# Mutating an antibody Fv against the response regulator SirA

The target was the response regulator SirA from Eubacteriales: MYNSVIVINSETLGRGDDGVGSSLLGVFLRKILASPVRPDAIIFYNSGVKLLTNGSLFLDILNALEQYGVELIACGTCVYKVCGQHSLLVGRISNMDEIGQILLYARKTLTL

The starting design was this antibody Fv: VH: QITLKESGPTLVKPTQTLTLTCTFSGFSLDTSAVAVSWIRQPPGKALEWLASIFAYDQKRYNPSLKSRLTVTKDTSKNQVVLTMTNMDPVDTATYYCARTYKAALDYWGQGTLVTVSS VL: DIQMTQSPSSLSTSVGDRVTITCRASQDVLKLFAWYQQKPGKAPKLLIYDATKLQSGVASRFSGSGSGTDFTFTISSLQPEDVATYFCQQEAGLSSTFGQGTKLEIK

Backbone model:
Amino acid sequence: MYNSVIVINSETLGRGDDGVGSSLLGVFLRKILASPVRPDAIIFYNSGVKLLTNGSLFLDILNALEQYGVELIACGTCVYKVCGQHSLLVGRISNMDEIGQILLYARKTLTL
Amino acid sequence: QITLKESGPTLVKPTQTLTLTCTFSGFSLDTSAVAVSWIRQPPGKALEWLASIFAYDQKRYNPSLKSRLTVTKDTSKNQVVLTMTNMDPVDTATYYCARTYKAALDYWGQGTLVTVSS
Amino acid sequence: DIQMTQSPSSLSTSVGDRVTITCRASQDVLKLFAWYQQKPGKAPKLLIYDATKLQSGVASRFSGSGSGTDFTFTISSLQPEDVATYFCQQEAGLSSTFGQGTKLEIK
Repeated sequence: MYNSVIVINSETLGRGDDGVGSSLLGVFLRKILASPVRPDAIIFYNSGVKLLTNGSLFLDILNALEQYGVELIACGTCVYKVCGQHSLLVGRISNMDEIGQILLYARKTLTL
Repeated sequence: QITLKESGPTLVKPTQTLTLTCTFSGFSLDTSAVAVSWIRQPPGKALEWLASIFAYDQKRYNPSLKSRLTVTKDTSKNQVVLTMTNMDPVDTATYYCARTYKAALDYWGQGTLVTVSS
Repeated sequence: DIQMTQSPSSLSTSVGDRVTITCRASQDVLKLFAWYQQKPGKAPKLLIYDATKLQSGVASRFSGSGSGTDFTFTISSLQPEDVATYFCQQEAGLSSTFGQGTKLEIK
């Protein structure tokens, strides 16, 4: 059962300046880690799945979140189509059937 | 209630492959953000993390040893297996398996001493 | 890799004394940091997790503090059974690393 879920669908927080957006995303993820209230899961699709793969600036912070019990869930089609691979450095791959059920039944969903 | 135990050979010749099994009980590696980790300690020296395997088959390896290490799991048997190739006398150590939970190694096996000698 | 510099390497002091051990990480590890006790011939035992939180069943004389790069482990009043080697560990990176250890003895 998922109470709070965050969706990350790009490598940046917000549209516009990519440098600012990347910096803001890093700040936001650190605030989640520092918070006593964390989401049950963070869902990644589209270009957001790149954050879970080699070359990502956020692998250490995302690893920390996962170790603290935040599920990191990536759309498998996105990992294959966007990253050209079937595996992740952090998190797990899932399908739209599971992801759709999480998003439809979560008590709170926040898309970034 | 939570236990882990290492099993495998205690003597290995140089160049051979070491295979160690961690058998655990009191928790499942399928249902949460739990991992089983392998750590070694040469006699009188510091602990060195080797590898971890998580519930969704995510694997992490010590980068200085990655080419020599493989970690796998068999969740039906509550087992994790470490394979380390091309053993050398410097690899002589006590090998531990431990549970990783919330970024800490909260339960440890008793360890098994593996001696690499011709 | 994140390097862990633990000090001192050894320490000899008296029963009842306050003991302080430090670790410095080469980069920010937030609070993903733990302290372990290892007695001769035994596996390590978790004492402190999340840098500051006492593991269940661990005596209250043990404590941890710090975040980021600088971490401190304290025994408020040393007891004879506290003779052991103590290790710090970080879990923030994709690879975990331990400090070199501090051997604690009683004078």

The site lay along the target helix that carries D60, N63, A64, E66, Q67 and Y68. It was flanked by target R30 and L33 on another helix, and by D40, G69, E71, V90 and R92 in nearby loops and strands.

All structures and binding effects described here came from computation, and none was measured at the bench. Binder residues are called heavy or light and are numbered sequentially along each chain, not by an antibody scheme. Each variant was made from the parent, meaning the best design at that point, and compared with it.

## CDR-H2 and CDR-L3

The first mutation, heavy R60H in CDR-H2, was predicted to be harmful. Neither the starting design nor the variant could be placed reliably on the target, so there were no contacts to explain the result. Histidine is shorter than arginine and mostly uncharged, and either difference could have mattered. The arginine stayed.

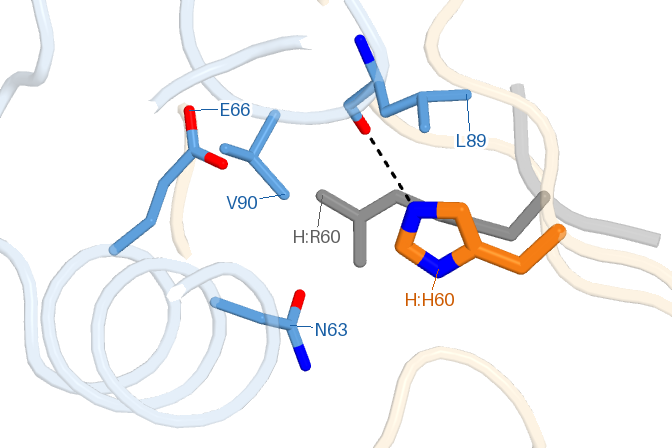
Heavy R60H, with the old side chain in gray, the new one in orange and target N63, E66, L89 and V90 in blue. Only one of the repeated predictions is pictured each time, with dashes for its possible hydrogen bonds; the text counts only contacts that most of the models share.

Light A92L in CDR-L3 was predicted to stabilize the complex, and this variant became the parent. Where the alanine design had no well-defined binding mode, the Fv now settled onto the target with the leucine against target D60. A leucine cannot pair with the charge of an aspartate, but it can cover surface beyond the reach of a methyl group, which may have helped to seat the loop on the helix.

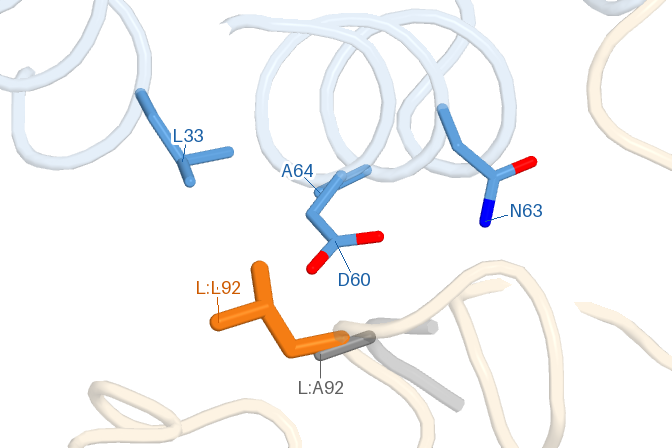
Light A92L with target L33, D60, N63 and A64.

## The heavy chain near target Q67

Heavy T100Y in CDR-H3 was predicted to be severely harmful and was dropped. The threonine had only grazed target Q67, yet with tyrosine in its place the Fv no longer had a dependable position on the target. My reading is that the ring was too large for this spot and disturbed the loop, although the uncertain structure could not confirm it. A residue that makes little contact does not necessarily have room to grow.

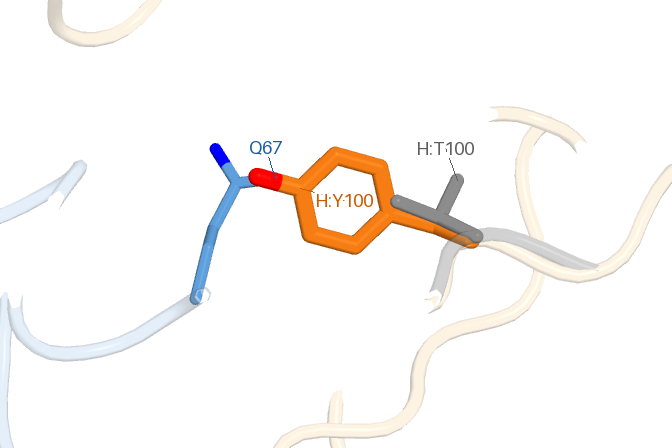
Heavy T100Y, superimposed on the parent's pose, with target Q67.

With heavy F54R in CDR-H2, the complex was predicted to be much more stable, and the mutation was carried forward. The phenylalanine had simply rested against target Q67, whereas the arginine kept that packing and added a hydrogen bond to the same residue. This stretch of helix is polar, so it probably suited a flexible hydrogen-bond donor better than a bare aromatic ring. The gain came even though light L30 lost its packing against target R30 and L33.

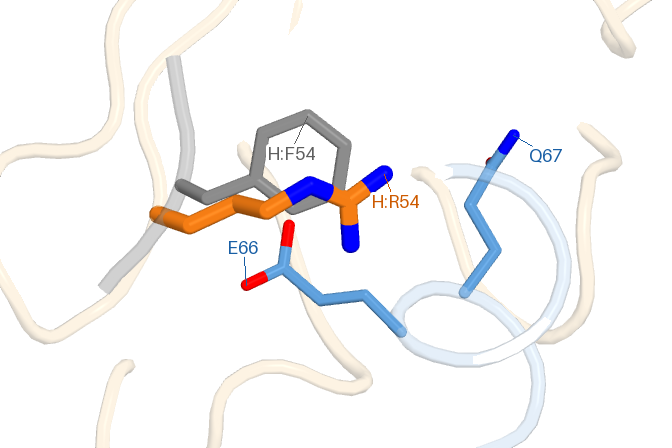
Heavy F54R beside target E66 and Q67.

## CDR-L1 against target Y68

Light L32V was predicted to be helpful and joined the parent. The leucine had touched both target A64 and Y68, while the shorter valine touched only Y68. At the same time, heavy A103 in CDR-H3 came to lie against target Q67 and Y68. Trimming the light chain side chain seems to have let the helix settle closer to the heavy chain, so that giving up a local contact improved the fit elsewhere.

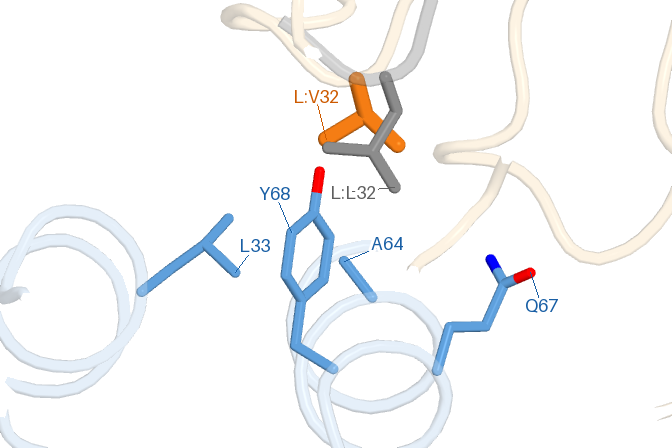
Light L32V with target L33, A64, Q67 and Y68.

At the same position, light V32W was predicted to destabilize the complex badly. The tryptophan reached target L33 and A64 as well as Y68, but heavy A103 lost its contact with target Y68. Valine, leucine and tryptophan thus ranked from best to worst in order of increasing size, and only with valine did heavy A103 meet that tyrosine. Bulk here probably propped the target away from CDR-H3. The parent kept its valine.

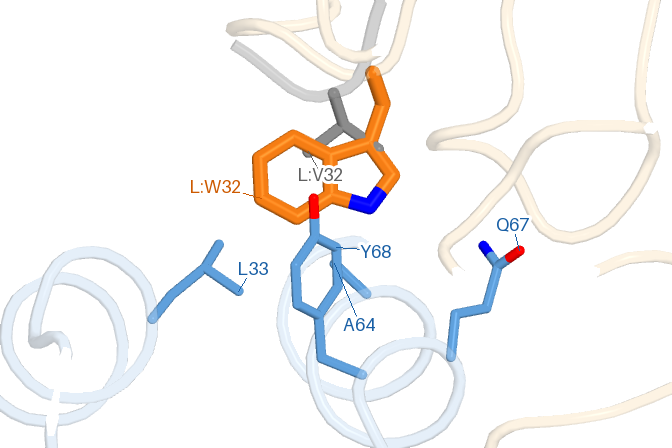
Light V32W among target L33, A64, Q67 and Y68.

## The heavy chain edge near target E71

Heavy S32R in CDR-H1 was predicted to stabilize the complex and gave a new parent. The serine had merely brushed target E66, Q67 and E71. The arginine lay against target D40, G69 and E71, forming a salt bridge with D40 and a hydrogen bond to the backbone of G69. A long, positive side chain is a natural match for this acidic patch, which likely explains the gain.

The neighbours adjusted too. Heavy A33 came into contact with target Y68, and heavy R54 left target Q67 to pack against E66 and hydrogen-bond to its backbone.

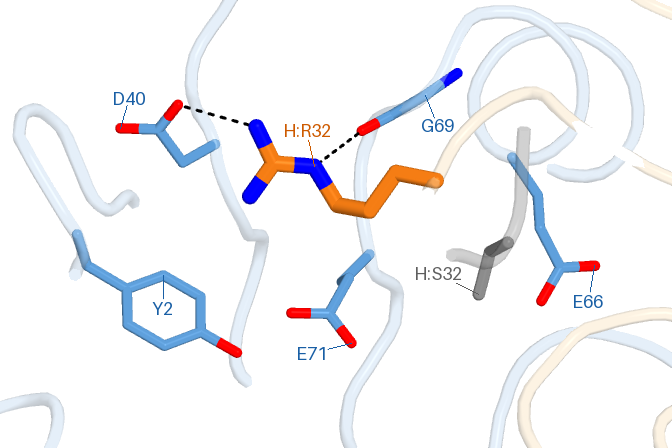
Heavy S32R with target Y2, D40, E66, G69 and E71.

Heavy A55R in CDR-H2 was predicted to be harmless but no help, and it was not kept. The alanine had made no lasting contact, and the arginine formed a salt bridge with target E71. However, heavy R32 lost its hydrogen bond to the backbone of target G69. The two arginines may have been competing for the same patch, so that one interaction came at the expense of another.

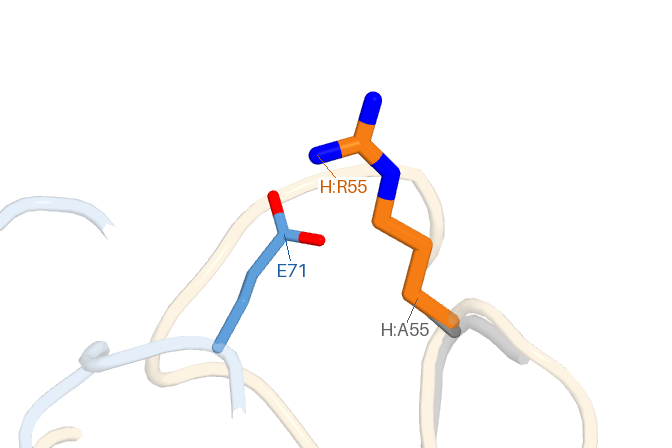
Heavy A55R and target E71.

Predicted stability was essentially unchanged by heavy Y56F, so the tyrosine remained. Either ring lay against target R92, which suggests that the hydroxyl contributed little in this parent. Nearby, heavy Q58 gained a hydrogen bond to the backbone of target G91 while heavy R54 stopped packing against target E66, and these shifts may have cancelled.

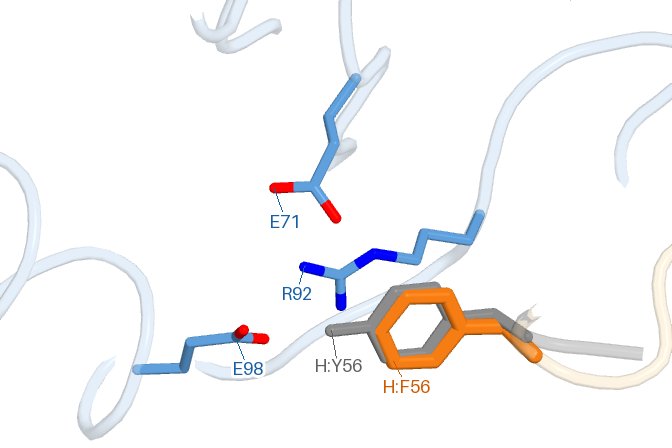
Heavy Y56F with target E71, R92 and E98.

## The light chain edge near target D60 and R30

Light G93K in CDR-L3 was predicted to be neutral and was left behind. The backbone hydrogen bond from this position to target N63 survived, and the lysine added packing and a salt bridge with target D60. An ion pair near solvent often gains little, because both charges must shed water and a flexible side chain must become ordered. That may have been the case here.

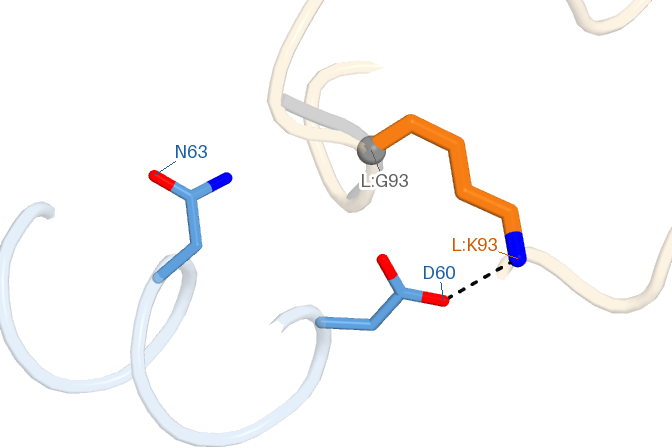
Light G93K next to target D60 and N63.

Light L30E in CDR-L1 was predicted to be harmless, with no advantage over the parent, which kept its leucine. That leucine was by now back against target R30. The glutamate packed against both target R30 and L33, and light V32 also reached target L33. Yet the new carboxylate formed no salt bridge with target R30, and the existing one from light D28 disappeared, as did the packing of heavy R54 against target E66. The gains and losses apparently balanced.

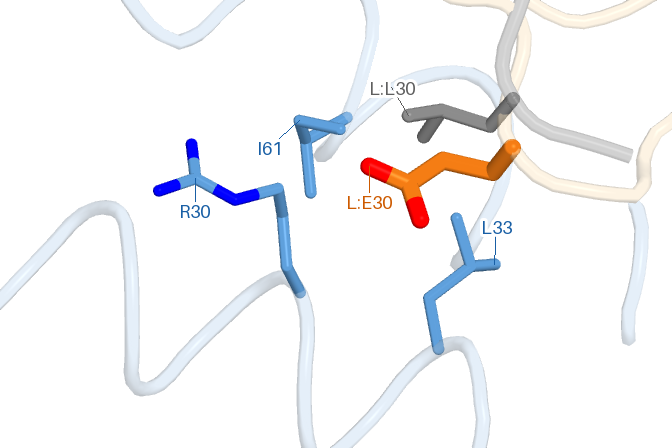
Light L30E with target R30, L33 and I61.

## CDR-H1 and CDR-H2 at the end of the helix

Heavy A33L was predicted to be very harmful and was rejected. The alanine had sat against target Y68, and the leucine extended that contact to G69. Around it, heavy R32 lost its packing against target D40, and heavy R54 lost both its packing and its hydrogen bond at target E66. A new hydrogen bond from heavy Q58 to the target G91 backbone and packing of heavy R60 against target V90 did not compensate. The larger side chain probably acted as a wedge, moving heavy R32 and R54 off their preferred positions.

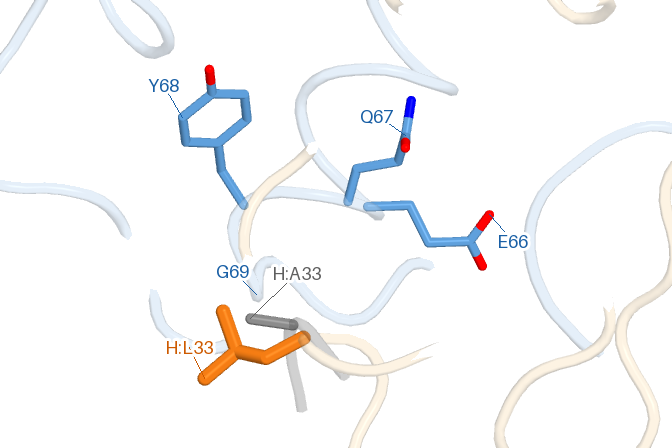
Heavy A33L with target E66, Q67, Y68 and G69.

The heavy R54H mutation was predicted to destabilize the complex, and the parent stood. The arginine had lain along target E66 and bonded to its backbone, whereas the histidine made only glancing contact with target Q67. Heavy Y56 picked up packing and a hydrogen bond with target E71, but this was not enough. Arginine had now outperformed both phenylalanine and histidine, suggesting that the position rewarded reach and hydrogen bonding, and perhaps positive charge.

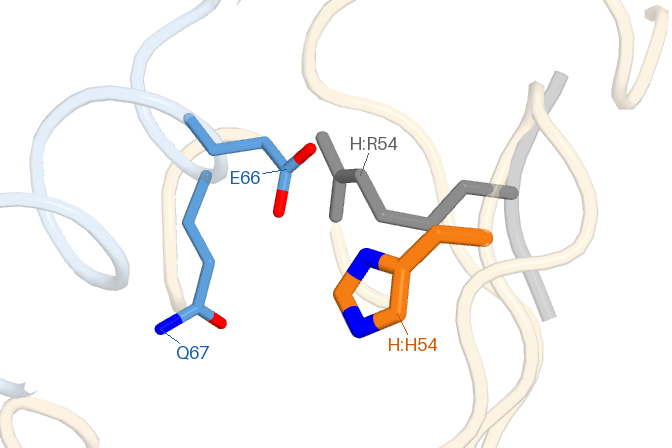
Heavy R54H beside target E66 and Q67.

Heavy D30S was predicted to make no real difference and was not adopted. Neither aspartate nor serine held a consistent contact with the target, and the only change elsewhere was that heavy R60 touched target V90. Such indifference is reasonable for a side chain outside the contact surface.

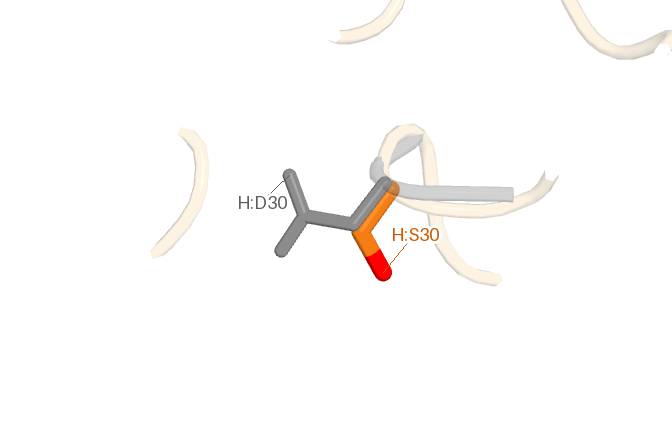
Heavy D30S, with no target residue near enough to be drawn.

## CDR-L3, CDR-H3 and CDR-L2 along the helix

Light L94Y was predicted to be harmful, so the leucine was retained. It had packed against target N63, while the tyrosine reached instead to target L59, L89 and V90 and made a backbone hydrogen bond to D60. Light L92 shifted from target D60 to A64, heavy R60 packed against target N63, and heavy A33 lost touch with target Y68. Changes this widespread suggest that the ring found its new contacts by nudging the whole Fv into a poorer fit.

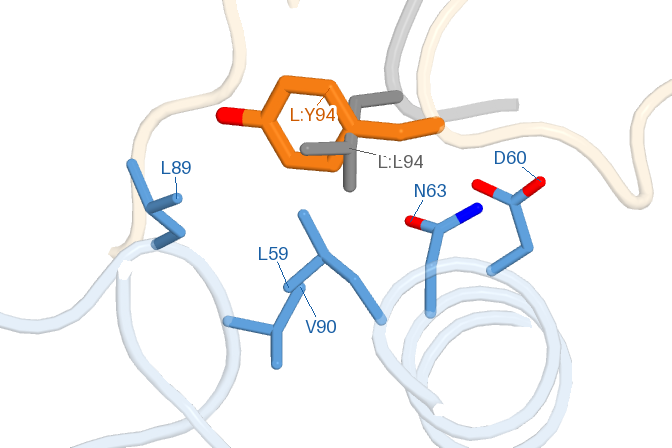
Light L94Y with target L59, D60, N63, L89 and V90.

In CDR-H3, heavy K102F was predicted to be neither helpful nor harmful, and the lysine stayed. Both side chains leaned on target Y68, so the lysine was probably contributing through its hydrocarbon stem, a role that a ring could also fill. The salt bridge between light D28 and target R30 was lost, again without an evident net cost.

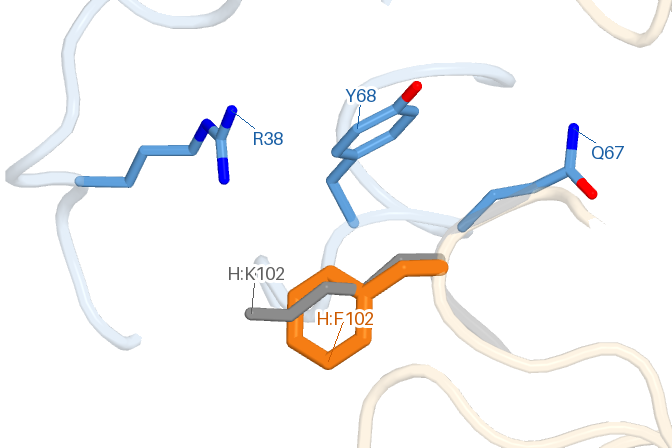
Heavy K102F with target R38, Q67 and Y68.

Light D50S in CDR-L2 was predicted to destabilize the complex and was discarded. The aspartate had both hydrogen-bonded to target Y68 and packed against it, while the serine preserved only the hydrogen bond. The lost packing may explain the penalty, and a neutral hydroxyl is also usually a weaker acceptor than a carboxylate.

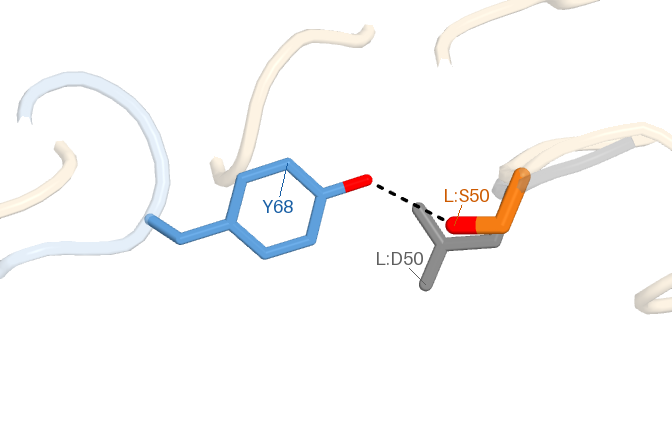
Light D50S and target Y68.

## The whole interface

The best design combined heavy S32R/F54R with light L32V/A92L. It was predicted to form a far more stable complex than the starting design, and its modelled interface was well defined.

Its sequence was: VH: QITLKESGPTLVKPTQTLTLTCTFSGFSLDTRAVAVSWIRQPPGKALEWLASIRAYDQKRYNPSLKSRLTVTKDTSKNQVVLTMTNMDPVDTATYYCARTYKAALDYWGQGTLVTVSS VL: DIQMTQSPSSLSTSVGDRVTITCRASQDVLKVFAWYQQKPGKAPKLLIYDATKLQSGVASRFSGSGSGTDFTFTISSLQPEDVATYFCQQELGLSSTFGQGTKLEIK

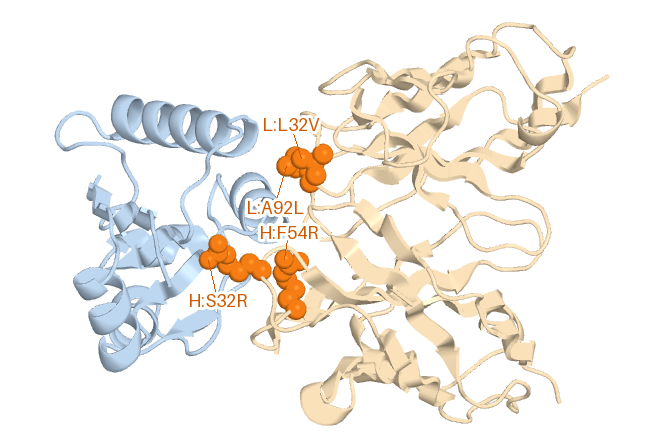
The whole final complex, with the target in pale blue, the binder in pale orange and the side chains that differ from the start as orange spheres.

Around target Y68, the predictions favored a close fit built largely from compact residues. Heavy A33, heavy A103 and light V32 packed against the tyrosine, and light D50 supplied a carboxylate for hydrogen bonding. Heavy position 102 completed the surround and accepted either lysine or phenylalanine.

On the acidic side of the site, they favored long, positive hydrogen-bond donors: heavy R32 for target D40 and the G69 backbone, and heavy R54 for the E66 backbone. Heavy R60, preferred over histidine, formed a salt bridge with target E66 and a hydrogen bond with N63 in the final model, where heavy Q58 also bonded to E66. CDR-L3 held target N63 and Q67 through its backbone, with leucine the better residue tried at both light 92 and light 94.

The predictions argued most strongly against added bulk at heavy 33, heavy 100 and light 32, and more moderately against a ring at light 94. Extra salt bridges from heavy 55 or light 93 brought no computed benefit. A binder for this surface is expected to do best with small side chains where the helix comes closest, arginines that reach the acidic patch, and no new contact that displaces either.